# Side-chain changes in an antibody Fv against ExbD

The target was the biopolymer transporter ExbD from Gammaproteobacteria.

Target sequence: PATPQPRPEKPIFLSVKTDKSLYLGEEKVAREQIGQVLDARTKGKKDTTIFFQADKGVDYGDLMDVMNTLRGAGYLKVGLVGLETVGKK

Starting Fv, with heavy (HC) and light (LC) chains each numbered sequentially: VH: EVKLVESGGGLVKPGGSLKLSCAASGFTLSEYWISWVRQTPEKRLEWVATIGRDENRQYSLDSVKGRFTFFRDNARNTLYLQMSSLRSEDTAMYFCSRLEPFIPLEYWGQGTLVTVSS VL: DVLMTQTPLSLPVGLGDQASISCRSSQSLVDSISKLFFEWYLQKPGQSPKLLIYKASDRASGVPDRFSGSGSGTDFTLKISRVEAEDLGVYYCFQVYNYRFTFGGGTKLEIK

Backbone model:
Amino acid sequence: PATPQPRPEKPIFLSVKTDKSLYLGEEKVAREQIGQVLDARTKGKKDTTIFFQADKGVDYGDLMDVMNTLRGAGYLKVGLVGLETVGKK
Amino acid sequence: EVKLVESGGGLVKPGGSLKLSCAASGFTLSEYWISWVRQTPEKRLEWVATIGRDENRQYSLDSVKGRFTFFRDNARNTLYLQMSSLRSEDTAMYFCSRLEPFIPLEYWGQGTLVTVSS
Amino acid sequence: DVLMTQTPLSLPVGLGDQASISCRSSQSLVDSISKLFFEWYLQKPGQSPKLLIYKASDRASGVPDRFSGSGSGTDFTLKISRVEAEDLGVYYCFQVYNYRFTFGGGTKLEIK
């Protein structure tokens, strides 16, 4: 009998743009809505890894606000994707 | 080259006041969050405060609130720390540091010594 | 309030020995977010602290590969595989939580 291969789940990217706007994938979200949108996309699976993207010029406070929002929503697995690995806007 | 120079330290009696400076060269100070960290005579490092690009965002130790005030002077590319009601436990070498979003305390100055003693 | 406890406070070693320094957070930060803002610093005599490790495990520019960091959540470790004279000084762990910075109490690495 063949061993089932797990299907890769679509990665969820949370991006901070230079104008401070936030995107979950291509969907613009308010910071206050991140938890609700993530819960819908993950079907409440809080152990889902969220990949965070921002350029080097991101404001320290905006970075910390987003990280605190993810933590408060229960999404504690965060992968950092730097500017060098993500296309510039 | 990024450089930070602290100055204004000295000997002061308890209850006194002192104004420290954090002068930046090689970058525009007003574009960055800045932190003050102090090192006690026992060699402990203590965070004192973090001041945002927008001065409205400030975070500090509870023990310094109301006694330490921070002002940016963009024309001189300098951040000032006005200390008042100084106590012996404020005795320390004071450093300022430019914050990076992913490496918060990457850049440090040389420090300026504050001694609060009778 | 997050407290960072380093052990040992003093670590005498011979040149070429392996050294290990531990840092424990009083707050349960069992998540990868806490790892993103966890750092190690070395302060040599007469100098300002200098970054060694960021993101718990990434070496700063110019830091030799004999330094390695590991850990997550509440427990973090710095290892030096072969101590050299230039490694002597005081090591501090550091964490940011909710805009507040916390340092460990320091570990003095010295020749035995």
């Amino acid at each position: 009998p063949a061993t089932p291969q797990p299907r890769p789940e679509k990665p969820i990217f949370l991006s901070v743009k230079t104008d401070k706007s936030l995107y979950l994938g291509e969907e613009k979200v308010a910071r206050e809505q991140i938890g609700q949108v993530l819960d819908a996309r993950t079907k409440g699976k809080k152990d889902t890894t969220i990949f965070f993207q921002a350029d080097k010029g991101v404001d320290y406070g905006d970075l910390m606000d987003v990280m605190n929002t993810l933590r408060g929503a229960g999404y504690l697995k965060v992968g950092l994707v730097g500017l060098e690995t993500v296309g510039k806007k | 080259e990024v450089k930070l120079v602290e100055s204004g330290g000295g000997l002061v009696k308890p209850g006194g006041s002192l104004k420290l400076s954090c002068a930046a060269s090689g970058f525009t100070l007003s574009e960055y969050w800045i932190s003050w960290v102090r090192q006690t005579p026992e060699k402990r490092l203590e965070w004192v405060a973090t001041i945002g690009r927008d001065e409205n965002r400030q975070y500090s130790l509870d023990s310094v609130k109301g006694r330490f005030t921070f002002f940016r002077d963009n024309a001189r590319n300098t951040l000032y720390l006005q200390m008042s009601s100084l106590r012996s436990e404020d005795t320390a070498m004071y450093f300022c540091s430019r914050l990076e979003p992913f490496i918060p305390l990457e850049y440090w100055g040389q420090g300026t010594l504050v001694t609060v003693s009778s | 309030d997050v407290l960072m406890t380093q052990t040992p406070l003093s670590l005498p070693v011979g040149l070429g020995d392996q050294a290990s320094i531990s840092c424990r957070s009083s707050q349960s930060l069992v998540d990868s977010i806490s790892k993103l803002f966890f750092e190690w610093y070395l302060q040599k005599p007469g100098q300002s602290p200098k970054l060694l490790i960021y993101k718990a495990s990434d070496r700063a520019s110019g830091v030799p590969d004999r330094f390695s960091g590991s850990g997550s959540g509440t427990d973090f470790t710095l290892k030096i595989s072969r101590v050299e004279a230039e490694d002597l000084g005081v090591y501090y762990c550091f964490q940011v939580y909710n805009y507040r910075f916390t340092f460990g109490g320091g570990t003095k690495l010295e020749i035995k």

However plausible, the structures and binding effects described here were only predicted, never measured.

## 1. HC F102W + LC F37P

The combined change HC F102W + LC F37P ranked worse than the starting design. In CDR-H3, HC Trp102 kept the phenylalanine's contacts with target Leu63 and Leu80 and added Phe52 and Leu83. In CDR-L1, LC Phe37 had rested against Leu63, Met64 and Met67 of the target helix, where proline made no lasting contact. LC Asp31 also lost its salt bridge to target Arg71. Uncovering the helix may have outweighed the tryptophan's reach, although the changes were not separated. The starting Fv remained the working design.

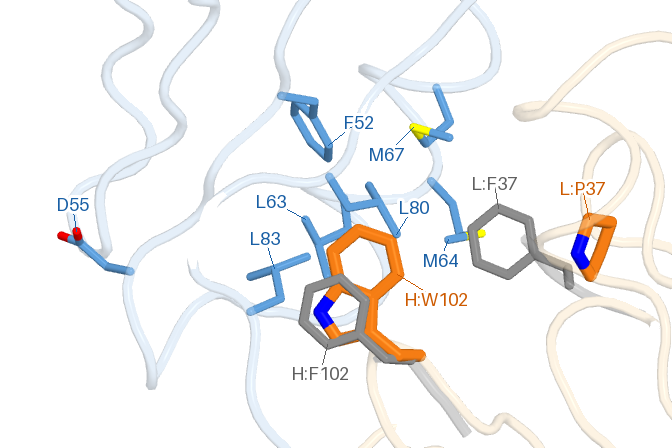
HC F102W + LC F37P near target Phe52, Leu63, Met64, Met67 and Leu80, with old side chains gray, new ones orange and target residues blue. The close-ups each come from a single predicted structure, whose polar contacts are dashed; some don't hold up in repeat predictions, and the text doesn't count them.

## 2. HC L99I

HC L99I, in CDR-H3, was superior by the score and was carried forward. Like leucine, isoleucine lay against target Tyr60. HC Ile103 and LC Tyr54 now reached target Val86, and LC Leu36 met target Met67, while HC Pro104 left target Tyr60. Branching nearer the backbone may have adjusted the loop and improved packing around it.

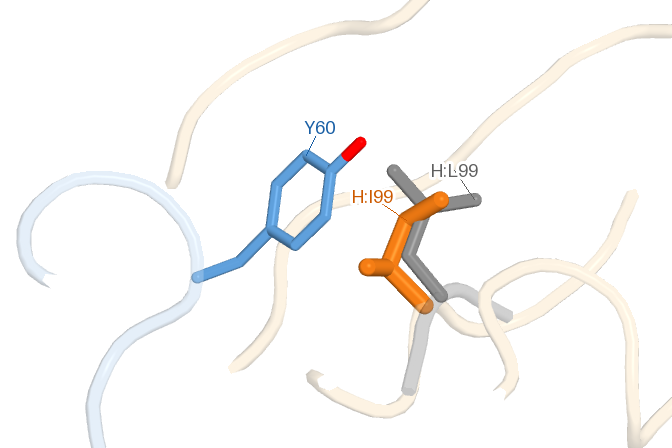
HC L99I beside target Tyr60.

## 3. HC R53F + LC F37N

With HC R53F + LC F37N, the Fv ranked far worse than the working design. In CDR-H2, a salt bridge to target Asp59 became mere packing, and polar LC Asn37 only grazed target Met64 and Arg71. HC Trp33 and HC Arg57 gained contacts, but HC Pro101 left target Val58, HC Phe102 left target Leu63, and the LC Asp31 salt bridge broke. Both changes, neither retained, plausibly mismatched their surroundings: a nonpolar ring faced a charge, and an amide faced a hydrophobic patch.

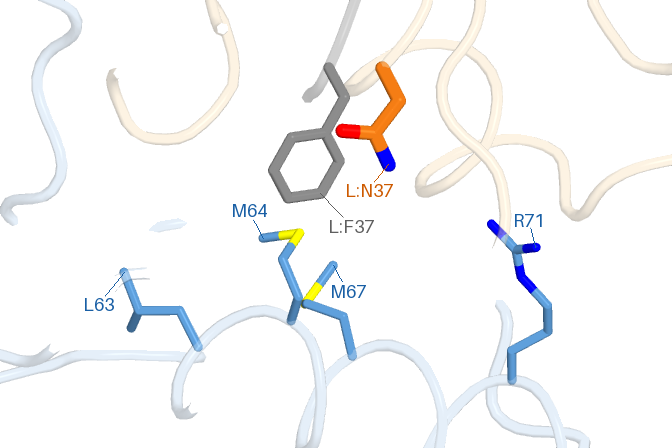
LC F37N with target Leu63, Met64, Met67 and Arg71.

## 4. LC S32A

LC S32A left the ranking essentially unchanged and was not adopted. This CDR-L1 serine had hydrogen-bonded to the backbone of target Leu76 and Val78, including one bond between main chains. Alanine only brushed that stretch, suggesting that these bonds contributed little on balance.

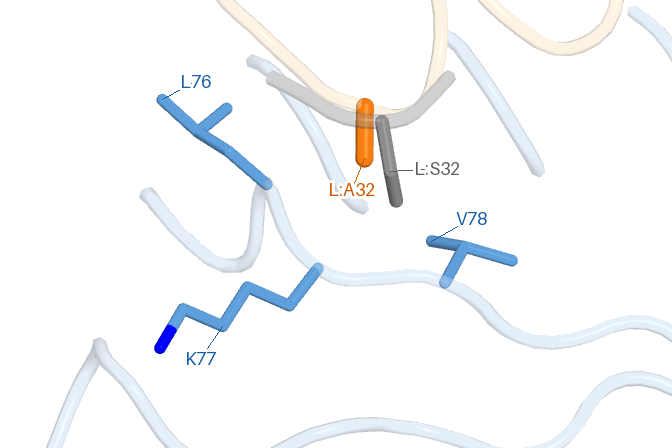
LC S32A alongside target Leu76, Lys77 and Val78.

## 5. LC D31G + LC F37I

The pair LC D31G + LC F37I ranked about level with the working design, which stood. Glycine gave up the salt bridge to target Arg71 and scarcely met Leu76. Isoleucine kept only target Met64 of the ring's three partners. LC Tyr99 gained packing on target Asp65, but contacts with target Val58 and Val86 lapsed. Keeping a hydrophobic side chain on the helix may have helped, yet the contacts did not explain why so many losses were tolerated.

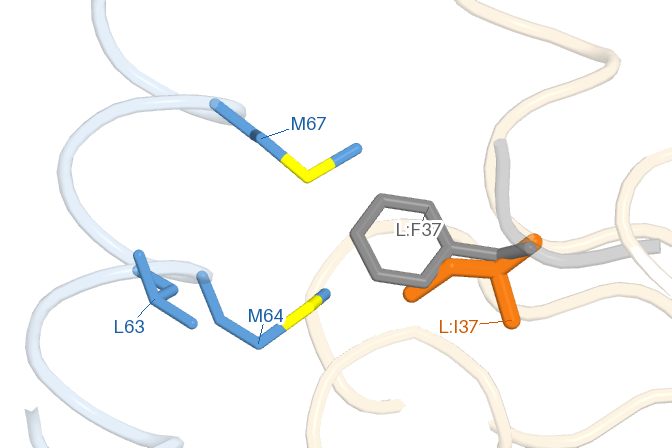
LC F37I facing target Leu63, Met64 and Met67.

## 6. HC F102R

By the score, HC F102R was inferior, and it was dropped. The phenylalanine had sat among target Phe52, Leu63, Leu80 and Leu83. Arginine retained only Leu83 and hydrogen-bonded to the backbone of target Ala54, while LC Tyr99 lost its bond to target Gly61. One polar link was probably poor compensation for removing an aromatic ring from a hydrophobic cluster.

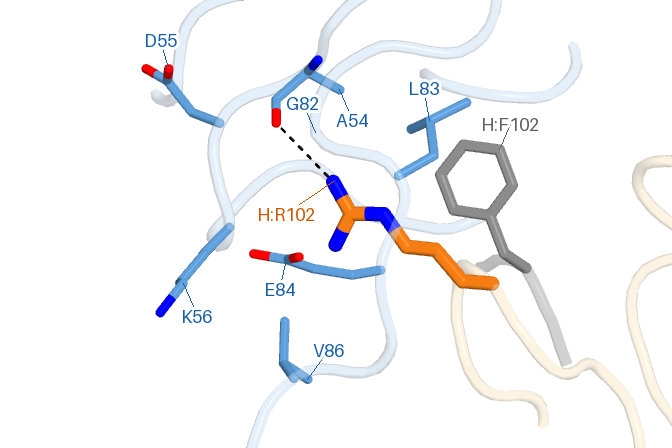
HC F102R near target Ala54, Leu83 and Val86.

## 7. HC E106G + LC S34G

Two glycines, HC E106G + LC S34G, made no appreciable difference and were not kept. HC Glu106 in CDR-H3 had only skimmed target Val86 and Gly87, and its replacement had no steady partner. LC position 34 in CDR-L1 stayed at the fringe of target Arg71. Evidently there was little to lose.

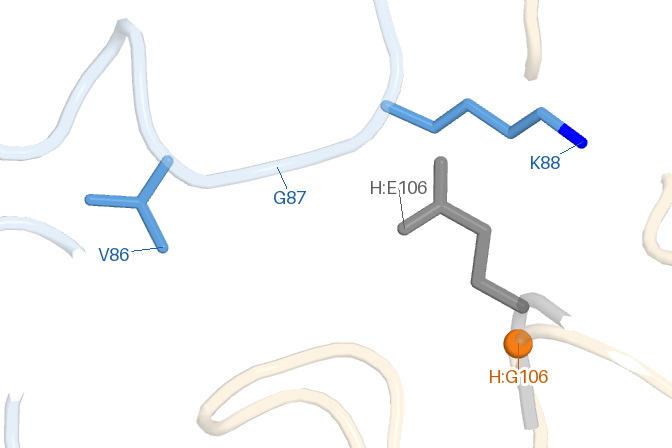
HC E106G near target Val86, Gly87 and Lys88.

## 8. HC R53K + HC P101A

The score was much the same after HC R53K + HC P101A, so the working design stayed. Lysine preserved the salt bridge to target Asp59. In CDR-H3, alanine traded the proline's packing on target Val58 for glancing contacts with Val58, Tyr60 and Leu63, while LC Val96 picked up target Met64. Neither small residue appeared to exploit this nonpolar surface fully.

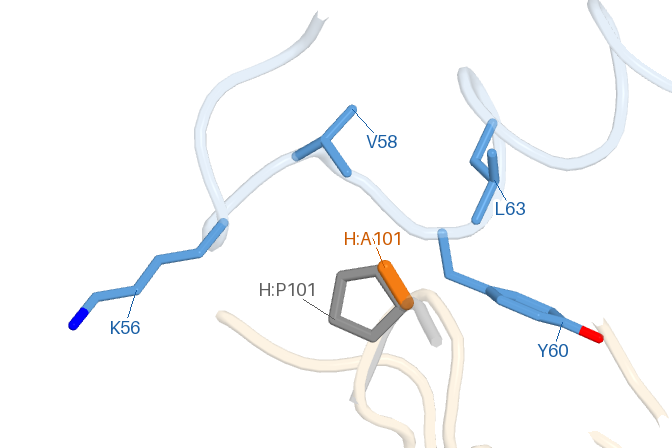
HC P101A with target Val58, Tyr60 and Leu63.

## 9. HC I103M

HC I103M, in CDR-H3, ranked neither better nor worse and was set aside. Isoleucine had touched target Val86, whereas the more flexible methionine found no stable partner. Light-chain contacts with target Gly61, Met67 and Val86 also disappeared. The contacts did not account for the level result.

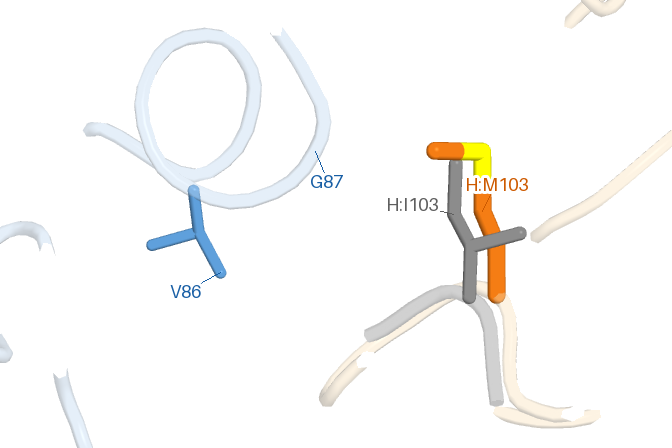
HC I103M near target Val86 and Gly87.

## 10. HC R53K

Made alone, HC R53K was on a par with the working design, which kept its arginine. Lysine again paired with target Asp59, and the close approach of like charges at target Lys20 was gone. Either basic side chain seemed adequate opposite the aspartate.

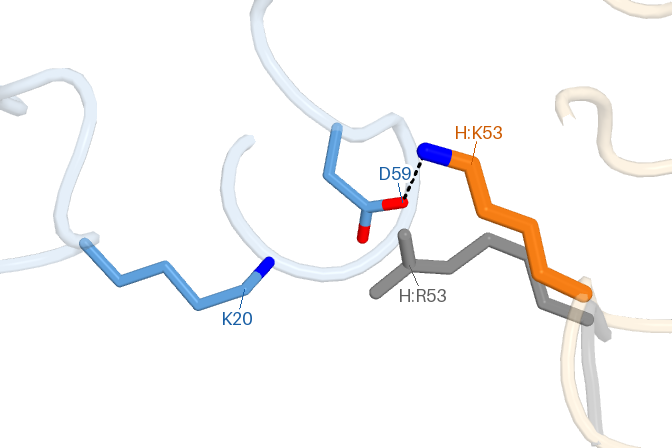
HC R53K with target Lys20 and Asp59.

## 11. LC Y54H

The framework change LC Y54H did not move the ranking appreciably and was not retained. The smaller, more polar ring lost the tyrosine's contact with target Val86, and LC Leu36 came away from target Met67. Those particular contacts appeared dispensable.

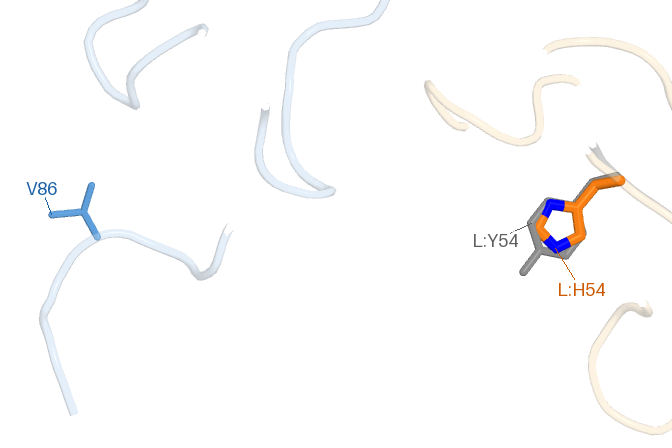
LC Y54H near target Val86.

## 12. HC P101I + LC L29S

HC P101I + LC L29S ranked better, and both changes entered the working design. Where proline had engaged only target Val58, HC Ile101 reached Val58, Tyr60, Leu63 and Val86. In CDR-L1, LC Leu29 had had no steady partner, and serine just brushed target Leu76. LC Ser34 gained a hydrogen bond to target Arg71, while HC Ile103 released target Val86. Broader hydrophobic packing by HC Ile101 was an attractive explanation, but the serine's share remained unknown.

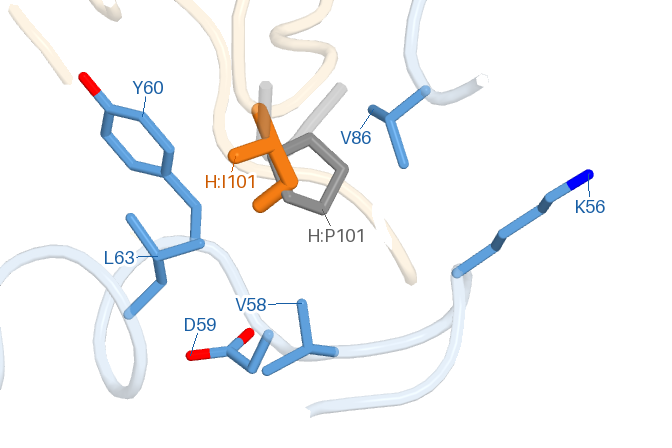
HC P101I among target Val58, Tyr60, Leu63 and Val86.

## 13. LC Y54G

LC Y54G proved inferior by the score and was discarded. The tyrosine had by then only light contact with target Val86 and Lys88. Glycine still grazed Val86, and HC Ile103 regained it, so direct contacts explained little. Since histidine had been tolerated earlier, a ring here may have supported the neighboring binder structure.

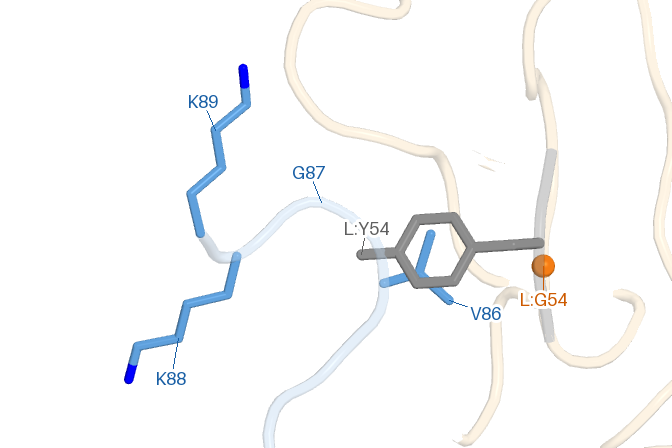
LC Y54G near target residues Val86 to Lys89.

## 14. HC I101H

After HC I101H the Fv ranked worse, and isoleucine stayed. Histidine hydrogen-bonded to the backbone of target Val58 but, of the isoleucine's four packing partners, kept only Leu63. A new contact between LC Tyr54 and target Thr85 did not compensate. The polar ring probably suited this nonpolar site less well than an aliphatic side chain.

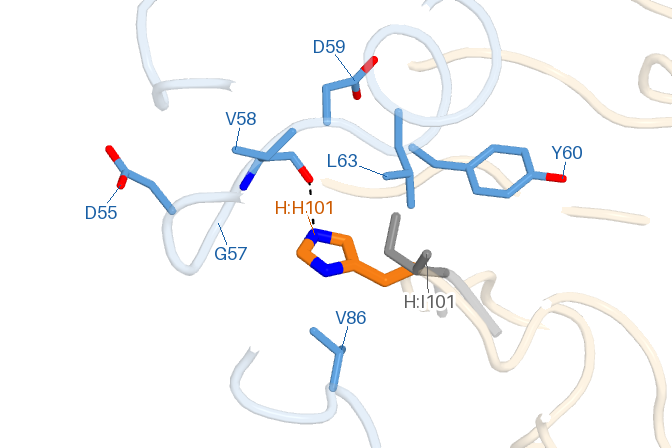
HC I101H with target Val58, Tyr60, Leu63 and Val86.

## 15. LC D31H

The score placed LC D31H below the working design, which was retained. Histidine still packed against target Leu76 but formed no salt bridge to Arg71, and LC Ser34 lost its hydrogen bond to that arginine. These polar links seemed to matter in this design, although glycine had been tolerated in step 5, alongside LC F37I and before the LC Ser34 bond existed.

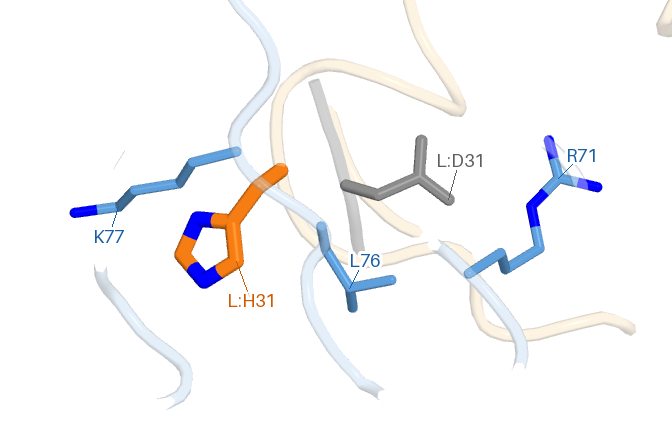
LC D31H beside target Arg71 and Leu76.

## 16. HC I101V + HC F102W

HC I101V + HC F102W ranked about equal to the working design and was not adopted. Valine held only target Leu63. Tryptophan kept target Leu63 and Leu80, exchanging Leu83 and Val86 for Phe52, and HC Arg53 no longer lay close to target Lys20. The larger ring may have offset the smaller neighbor. Its tolerance here also pointed toward LC Pro37 as the likelier liability in step 1.

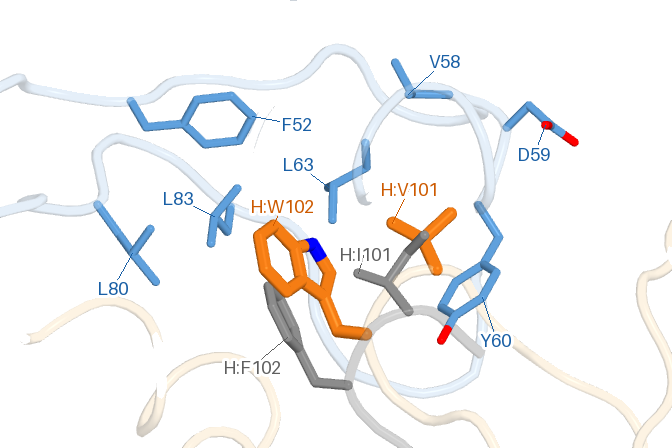
HC I101V + HC F102W with target Phe52, Val58, Tyr60, Leu63, Leu80 and Leu83.

## 17. LC D31S

LC D31S was inferior by the score, so the aspartate remained. Serine held neither target Arg71 nor Leu76, and the LC Ser34 hydrogen bond vanished again. Histidine had kept Leu76 and also ranked worse, making the lost links to Arg71 the likely common cause in this background.

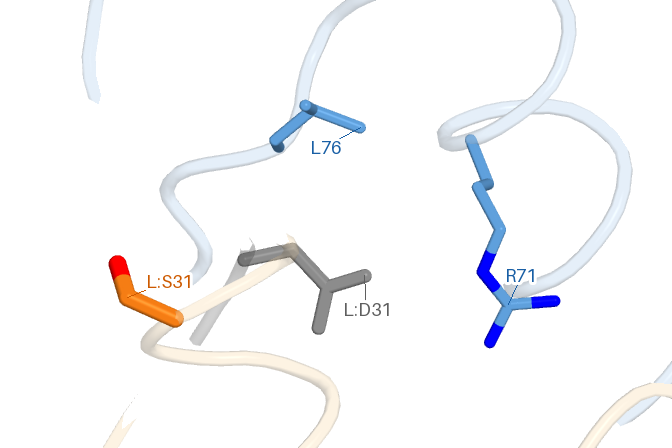
LC D31S near target Arg71 and Leu76.

## 18. LC Y97L

With LC Y97L in CDR-L3, the Fv ranked better and became the working design. Leucine, like tyrosine, packed against target Arg71. LC Val96 gained target Met64, LC Ser32 gained target Lys77, and LC Asn98 now bonded to target Asn68 through a backbone group. LC Ser32 lost one hydrogen bond to target Leu76, and LC Ser34 lost its bond to Arg71, though the LC Asp31 salt bridge survived. The smaller side chain may have let the light-chain loops settle more closely, but the mixed contacts did not establish this.

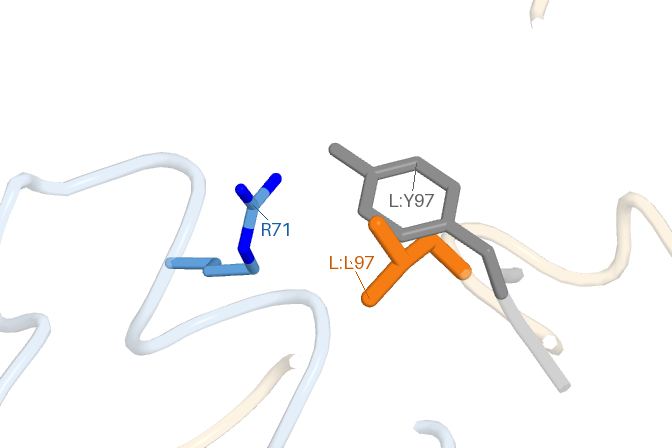
LC Y97L against target Arg71.

## The resulting design

The best design carried HC L99I + HC P101I + LC L29S + LC Y97L. It ranked far better than the starting Fv, and its interface was predicted with confidence.

Its sequence: VH: EVKLVESGGGLVKPGGSLKLSCAASGFTLSEYWISWVRQTPEKRLEWVATIGRDENRQYSLDSVKGRFTFFRDNARNTLYLQMSSLRSEDTAMYFCSRIEIFIPLEYWGQGTLVTVSS VL: DVLMTQTPLSLPVGLGDQASISCRSSQSSVDSISKLFFEWYLQKPGQSPKLLIYKASDRASGVPDRFSGSGSGTDFTLKISRVEAEDLGVYYCFQVLNYRFTFGGGTKLEIK

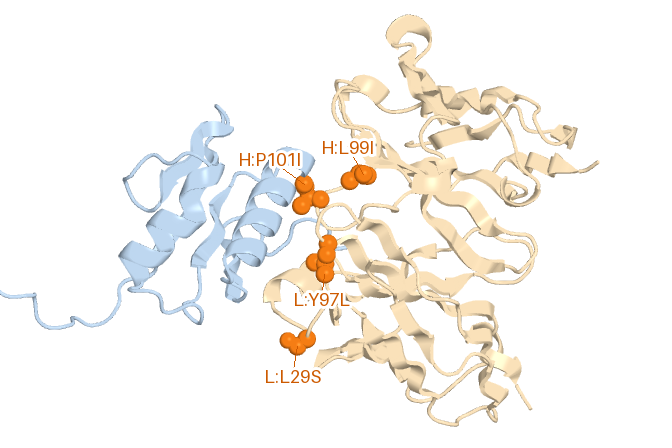
The whole complex, with the target pale blue, the binder pale orange and side chains differing from the start as orange spheres.

## What the predictions favored against ExbD

The predictions favored hydrophobic cover over the target's Tyr60, Leu63, Met64 and Met67 and the nearby Val58, Leu80 and Val86. The preferred design supplied isoleucine at HC 99 and HC 101, an aromatic ring at HC 102 and phenylalanine at LC 37, where isoleucine was tolerated in one combination. HC Trp33, LC Ile33 and LC Tyr99 also covered this surface but were never varied.

Around that core, the models favored complementary charges: arginine or lysine at HC 53 for target Asp59, the untested HC Arg57 for target Asp65, and aspartate at LC 31 for target Arg71. Leucine at LC 97 was preferred to tyrosine beside that arginine. At LC 54, which met target Gly87 to Lys89 in the final model, a ring appeared useful.

The predictions disfavored arginine at HC 102 and histidine at HC 101, despite their new hydrogen bonds, as well as glycine at LC 54 and histidine or serine at LC 31. Proline or asparagine at LC 37 and phenylalanine at HC 53 were suspect, but appeared only in paired changes.